A methionine on one helix of the Thermocladium 5'-deoxynucleotidase sits at the center of this site, with several loops of an antibody Fv gathered around it. The structures and binding effects described here all come from computation, and none has been observed experimentally.

Target sequence: MDLDELPKIVDALCLLPRIGWVSRGIMNPETVGRHSLLAALIAAQLAKSLGLDVGRAALLALIHDVAEYRLGDVVRDVREIDMSYWRSMEQGIARDLGLGEEFEEYSMGDSKEAKVAAISDKLATFLRACIYARENASIIPLIKRYAEMIKPMLGSLGGEAALEIEGVIRKCLLNYSIHMD

Starting Fv: VH: EVQLVESGGDLVKPGGSLKLSCAASGFTFSGYYMSWVRQTPDKRLEWVATISRSPRRTYYPDTVKGRFTISRDNAKNTLYLQMSSLKSEDTAMYYCTRSGYGGSSGANDFAYWGQGTSVTVSS VL: NIMMTQSPSSLAVSAGEKVTMNCKSSQSLLHFLYFKYKLAWYQQKPGQSPKLLIYWASKRDSGVPDRFTGSGSGTDFTLTISSVQTEDLAVYYCHQPVTSSSQTFGGGTKLEIK

The predicted pose of the binder on its target:
């Protein structure tokens, strides 16, 4: 990996809009780069609260979508049509950047830091949805969907971190009068 | 054609050691996760070990952790299983397996299997 | 560890009949990162090595006939063979690798053809 190529990679990620917002008509949508930064900051805070490796958790969250600078942001259903091909490309790109081991840790999902990074990714999207729903009601169903995705993930965390996340989720759900079973 | 050929199975006494090998051909070896899976005499299947492509990451169940070491030589297209402190419970047919995907999400989907090599641990 | 229970332990049917076999786990097989159920089915014919049939609960591996269907969610999973062929005589195993360091197979279902 050449350090002088990193600005181009970061610029590509920071100009790449997230398809989930584009498809719902959000004007000037959050980019992959901005999402990754938010996810990394959340991962750092959660890892600190949990006594984990803060730097590792933040790094995994920061780079989890790094391959998108080349592949673009493609919806999950399309990636799943040829999952083997897509995942092979992601691994190859991460390895070319010198991030092969980090991406493999994130993708296996077994380490506590990888689990924190995965939760932070979903929580970053959840929080962004809570902001966008103020201006676009079509986002409101995503708030519930992401809350439902995050809830089962919380079992892997310590009680205080899980309670903090539940409180953040509950506050947003109440703001939009969303009921969960 | 993907081929996996195990070797090194033998009769050993409890407490002994044995090293299994798996010669791989017909695919880019370094692009895949590799695993060992064993079948005990009662026909039950048990996962034994998995190794990443690089190969910095290894995974084991508690039943063999500390006793078995999975390794690979990507230049020789060969997977290994070093077994030590062998017990009668380790008696099984040992299979070399390759993932179906080139990525970590499919690391433990055992898409290709060798013919197996037999290990018997008996006094 | 997640316990995997298969039922029935064996069954015998005539060629052309529909067969259903079940795999039950002691806890959800929903994968933490991918939000899909991480459950595989393997076929082992007499004298042969196991062969992957189904992964991610319902996705057929390459070359697997479409008469094999995986389904289920949560803790309850089913392998269905819509019209059994004589070559389907085998033991069928389910496998969960939800966590790479804690993987388990079911005990198997033996399918016999009359």

Numbering runs sequentially along each chain. H: and L: mark the antibody's heavy and light chains, and unprefixed residues belong to the target. The methionine is Met108, flanked by Glu101, Glu104 and Asp110, with a greasier patch at Ile119, Met149 and Met153 under CDR-L1. Each candidate is compared with the template, the best design so far.

The first candidate, L:H31V/F35M, is predicted to weaken binding sharply. L:His31 only brushes Met108, while L:Phe35 lies against Lys122, Met149 and Met153. A flexible methionine may replace that ring poorly, but the complex cannot be modelled reliably enough to tell.

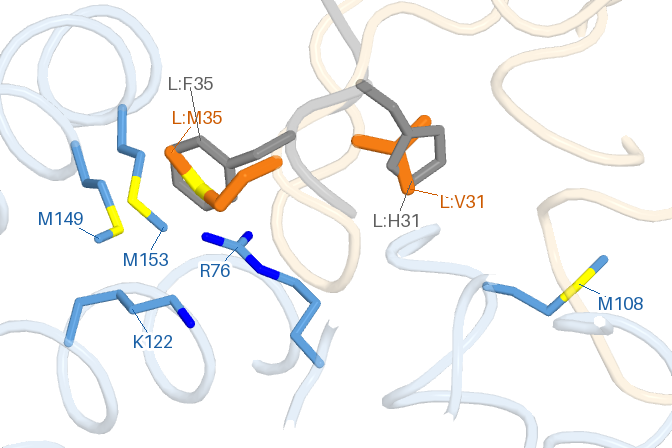
L:H31V/F35M near Met108, Met149 and Met153, with old side chains gray, new ones orange and target residues blue. Throughout, dashed lines are the polar contacts of just the one model drawn; the description keeps to bonds found in a majority of the models.

With H:Y33K/Y59F plus L:F32P, predicted affinity falls steeply and the pose is uncertain. Both tyrosines rest on Met108 in the template, and L:Phe32 covers Lys115, Ala118, Ile119 and Met153. Proline offers less surface there and could also distort the loop.

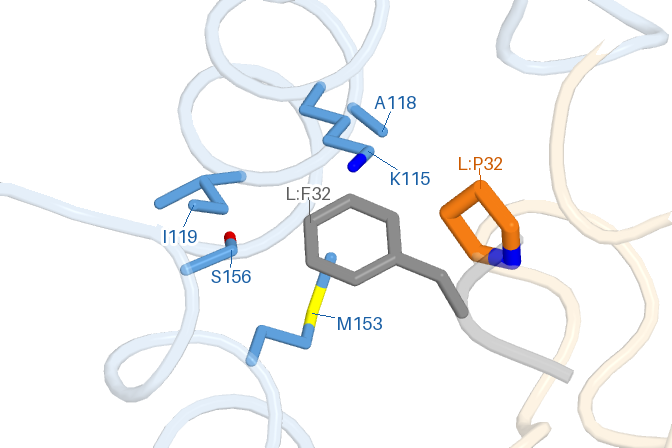
L:F32P beside Lys115, Ile119 and Met153.

H:Y59M with L:H31L also brings a large predicted loss. Both swaps remove rings bordering Met108, and with them side-chain hydrogen-bonding groups, though no trustworthy pose emerges to show which matters.

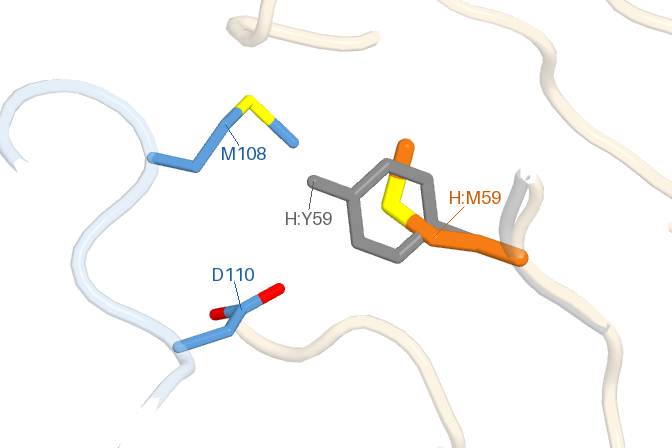
H:Y59M near Met108 and Asp110, laid onto the template's pose.

Combining H:A107M with L:F35W/K36E is predicted to weaken binding greatly, again leaving the pose unresolved. H:Ala107 already touches Met108, so methionine might crowd it, and tryptophan adds bulk near Met149. L:Lys36 forms a salt bridge with Glu80, which glutamate would probably repel.

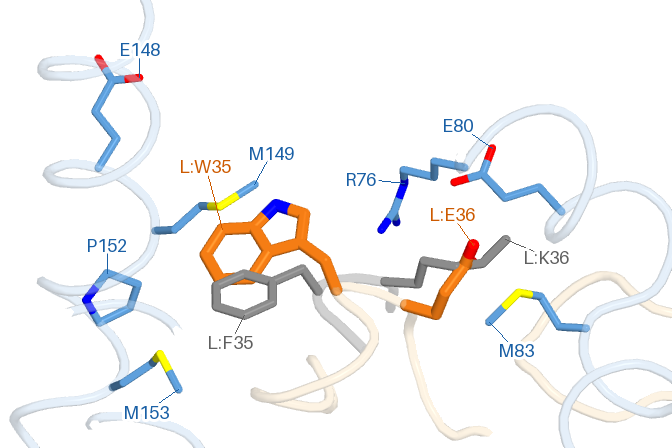
L:F35W/K36E near Glu80, Met83, Met149 and Met153.

Predicted affinity falls for H:Y33R/Y101E. The arginine keeps the tyrosine's packing on Glu104 and Met108 and adds salt bridges to Glu104 and Asp110. However, H:Glu101 only grazes Ser84, where its predecessor packed, and H:Tyr59 trades Met108 for a hydrogen bond to Asp110. The new charge pairs may not repay the lost packing.

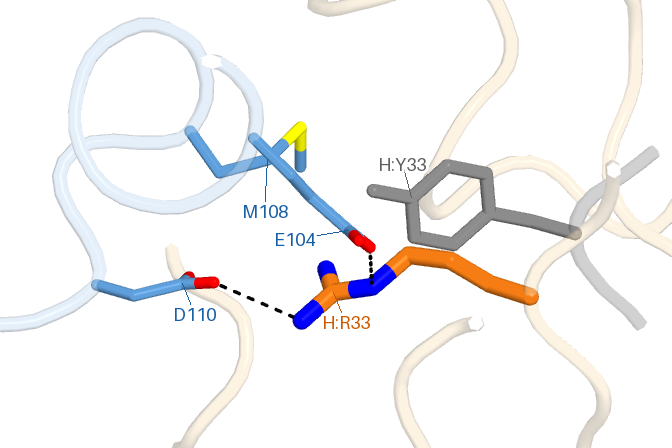
H:Y33R among Glu104, Met108 and Asp110.

H:Y59A/Y101H plus L:Y34E is predicted to bind far more weakly and has no dependable pose. The replaced tyrosines lean on Met108, Ser84 and Arg87, respectively, and L:Tyr34 also hydrogen-bonds to the Ser107 backbone. Glutamate could pair with Arg87 in principle, but would hardly reproduce the ring's packing.

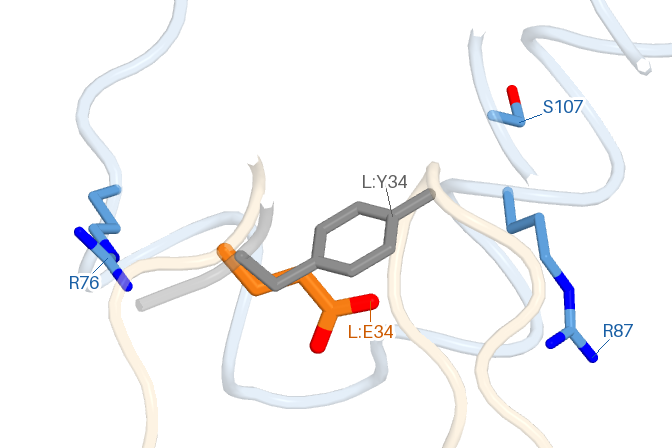
L:Y34E beside Arg87 and Ser107.

H:S105G with L:L33Q is predicted to strengthen binding and becomes the template. Like the leucine, the glutamine packs on Tyr106 and Ser107, but it also reaches Ala118 and hydrogen-bonds to the backbones of Tyr106 and Ala114, while its own backbone bonds to Arg87. An amide plausibly suits these available main-chain groups. The glycine gives up only a faint touch on Arg87. The pose shifts too: L:Leu30 meets Pro152 and L:His31 bonds to the Met108 backbone, while H:Arg56 loses its Glu101 salt bridge and H:Tyr59 leaves Met108 for Asp110. The glutamine is the likelier contributor, though the swaps are not separated.

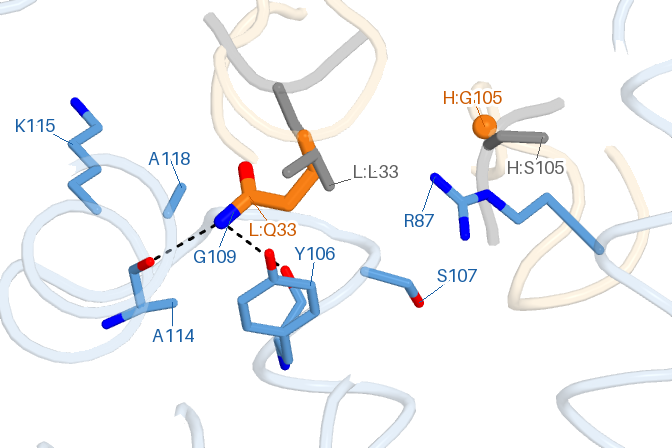
L:L33Q and H:S105G near Arg87, Tyr106, Ser107 and Ala114.

Predicted affinity rises again with H:S52R/S104G, and both swaps are kept. Neither serine holds a steady contact in the template. H:Arg52 now lies along Glu104 and forms a salt bridge with Asp110, while the glycine just brushes Met108. A long cationic side chain seems to suit this acidic stretch, even though H:Arg53 leaves Gln91, H:Ser54 releases Glu101 and H:Arg57 loses a salt bridge to Glu104.

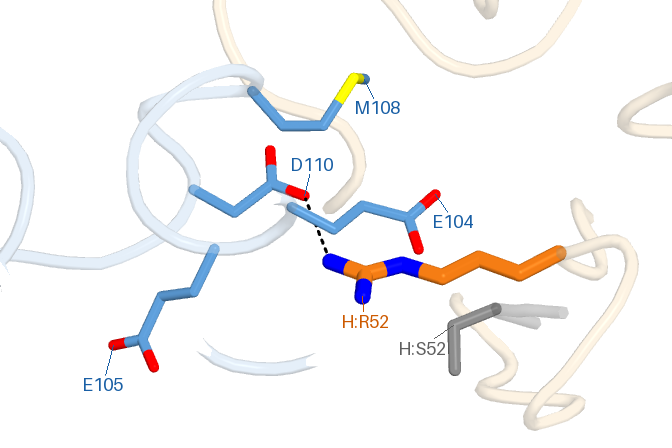
H:S52R beside Glu104, Met108 and Asp110.

For H:A107P with L:F35N, predicted affinity drops sharply and no convincing pose is found. Proline may strain CDR-H3 where alanine meets Met108, and asparagine is a small, polar substitute for a ring lying on Met149 and Met153.

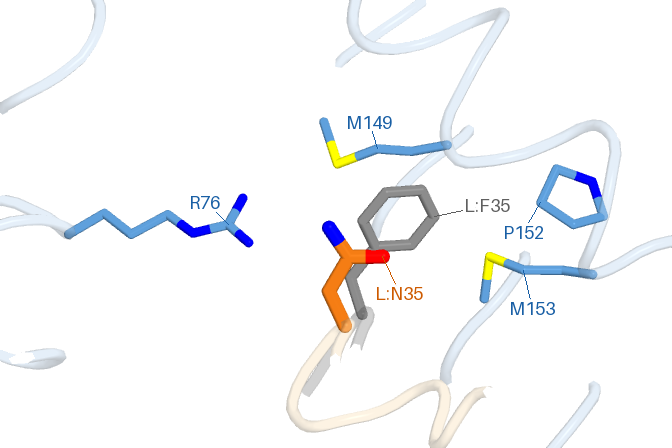
L:F35N near Met149, Pro152 and Met153.

H:Y101I/G103Y leaves predicted binding essentially unchanged, so the template stays. Isoleucine skims Ser84, as the tyrosine by now does. The new H:Tyr103 packs on Ser88 and Gln91 where glycine had no lasting contact, and it is unclear why this earns nothing.

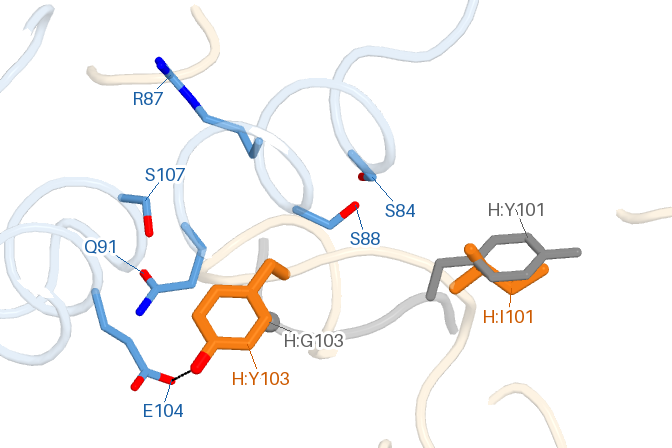
H:Y101I/G103Y near Ser84, Ser88 and Gln91.

L:F35L/S100A is predicted to weaken binding. Leucine retains Met149 and Met153 and adds Lys122. Alanine, however, loses the side-chain and backbone hydrogen bonds that L:Ser100 makes to Asp110. That looks the likelier cost, although the leucine cannot be cleared.

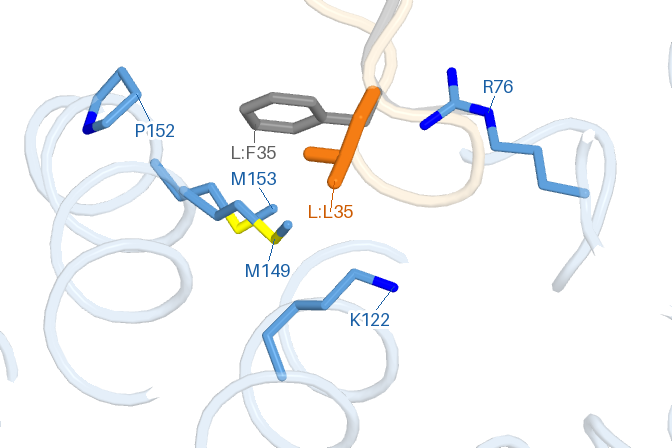
L:F35L among Lys122, Met149 and Met153.

Predicted affinity holds about level with H:R53L plus L:V98P/S100V, which is not adopted. Leucine forfeits the arginine's salt bridge to Glu104, and proline drops a marginal contact with Met108. L:Val100 lacks the serine hydroxyl but keeps the backbone bond to Asp110, which may be the more important link. A regained salt bridge from L:Lys36 to Glu80 could also compensate.

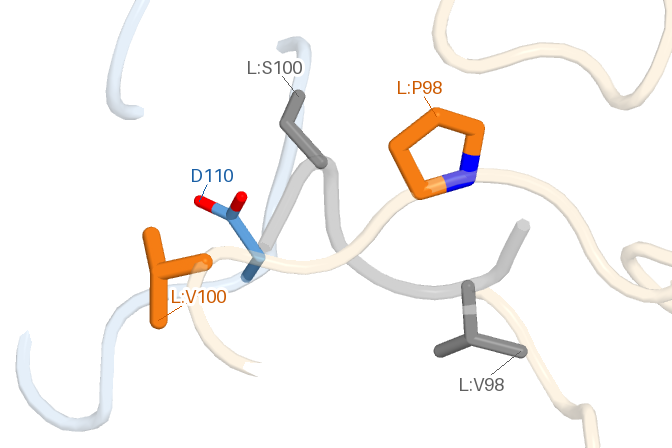
L:V98P/S100V near Asp110, with the old binder laid onto the new pose.

H:Y101F/G103I with L:F32L is predicted to strengthen binding and takes over as the template. H:Phe101 packs on Ser88, where the tyrosine only skimmed Ser84, and H:Ile103, like the glycine, makes no stable contact. L:Leu32 keeps the ring's hold on Lys115, Ile119 and Met153 but lets go of Ser156, and L:Phe35 slides from Met153 to Pro152. A better nonpolar fit is plausible, but no single swap can take the credit.

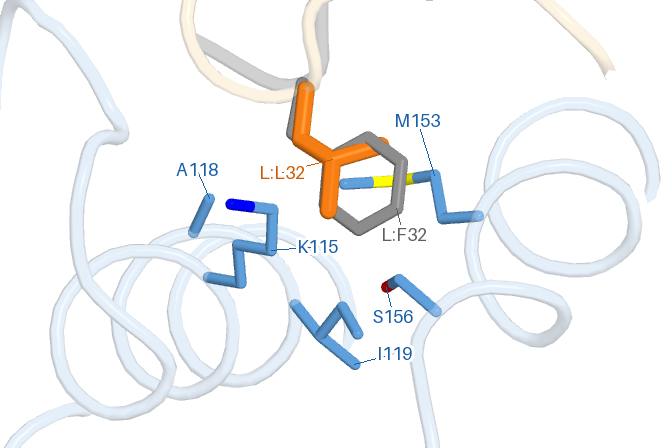
L:F32L beside Lys115, Ile119 and Met153.

With H:R53Y and L:F35N, predicted affinity falls. Tyrosine merely grazes Glu104 in place of the salt bridge, asparagine keeps Met149 but loses Pro152, and H:Ala107 comes off Met108. Since an earlier candidate gives up that salt bridge without net predicted cost, the missing L:Phe35 ring is the stronger suspect.

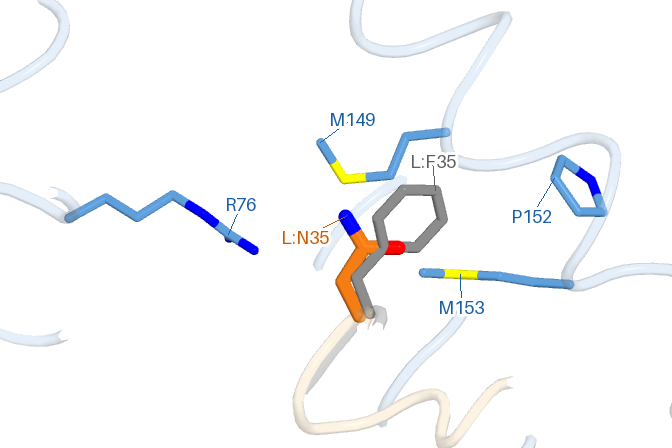
L:F35N beside Met149 and Pro152.

The best design overall therefore carries H:S52R/Y101F/G103I/S104G/S105G and L:F32L/L33Q. It is predicted to bind far more strongly than the starting Fv, with a confidently modelled interface.

Final Fv: VH: EVQLVESGGDLVKPGGSLKLSCAASGFTFSGYYMSWVRQTPDKRLEWVATIRRSPRRTYYPDTVKGRFTISRDNAKNTLYLQMSSLKSEDTAMYYCTRSGFGIGGGANDFAYWGQGTSVTVSS VL: NIMMTQSPSSLAVSAGEKVTMNCKSSQSLLHLQYFKYKLAWYQQKPGQSPKLLIYWASKRDSGVPDRFTGSGSGTDFTLTISSVQTEDLAVYYCHQPVTSSSQTFGGGTKLEIK

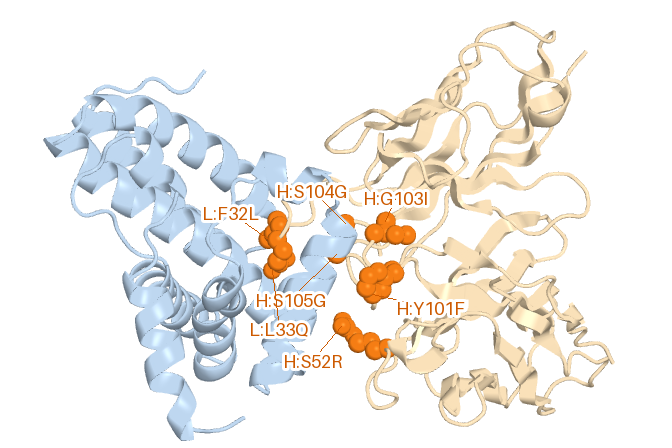
The final complex, with the target pale blue, the binder pale orange and changed side chains as orange spheres.

The predictions favor a binder that surrounds Met108 with H:Tyr33, a small H:Ala107 and L:His31, and meets Glu101, Glu104 and Asp110 with arginines at H:52, H:53 and H:57. They favor polar groups that reach the target's backbone, from L:Gln33 to Tyr106 and Ala114 and from L:Tyr34 to Ser107, along with a backbone bond from L:100 to Asp110. The patch from Ile119 to Pro152 and Met153 suits nonpolar side chains, with leucines at L:30 and L:32 and phenylalanine at L:35, while another phenylalanine at H:101 covers Ser88.

They disfavor replacing L:Phe35 or H:Tyr59, putting proline at L:32 or H:107, and introducing glutamate at L:34, L:36 or H:101. Each of these swaps comes bundled with others, often without a reliable pose, so the warnings are firmer for the combinations than for any one residue.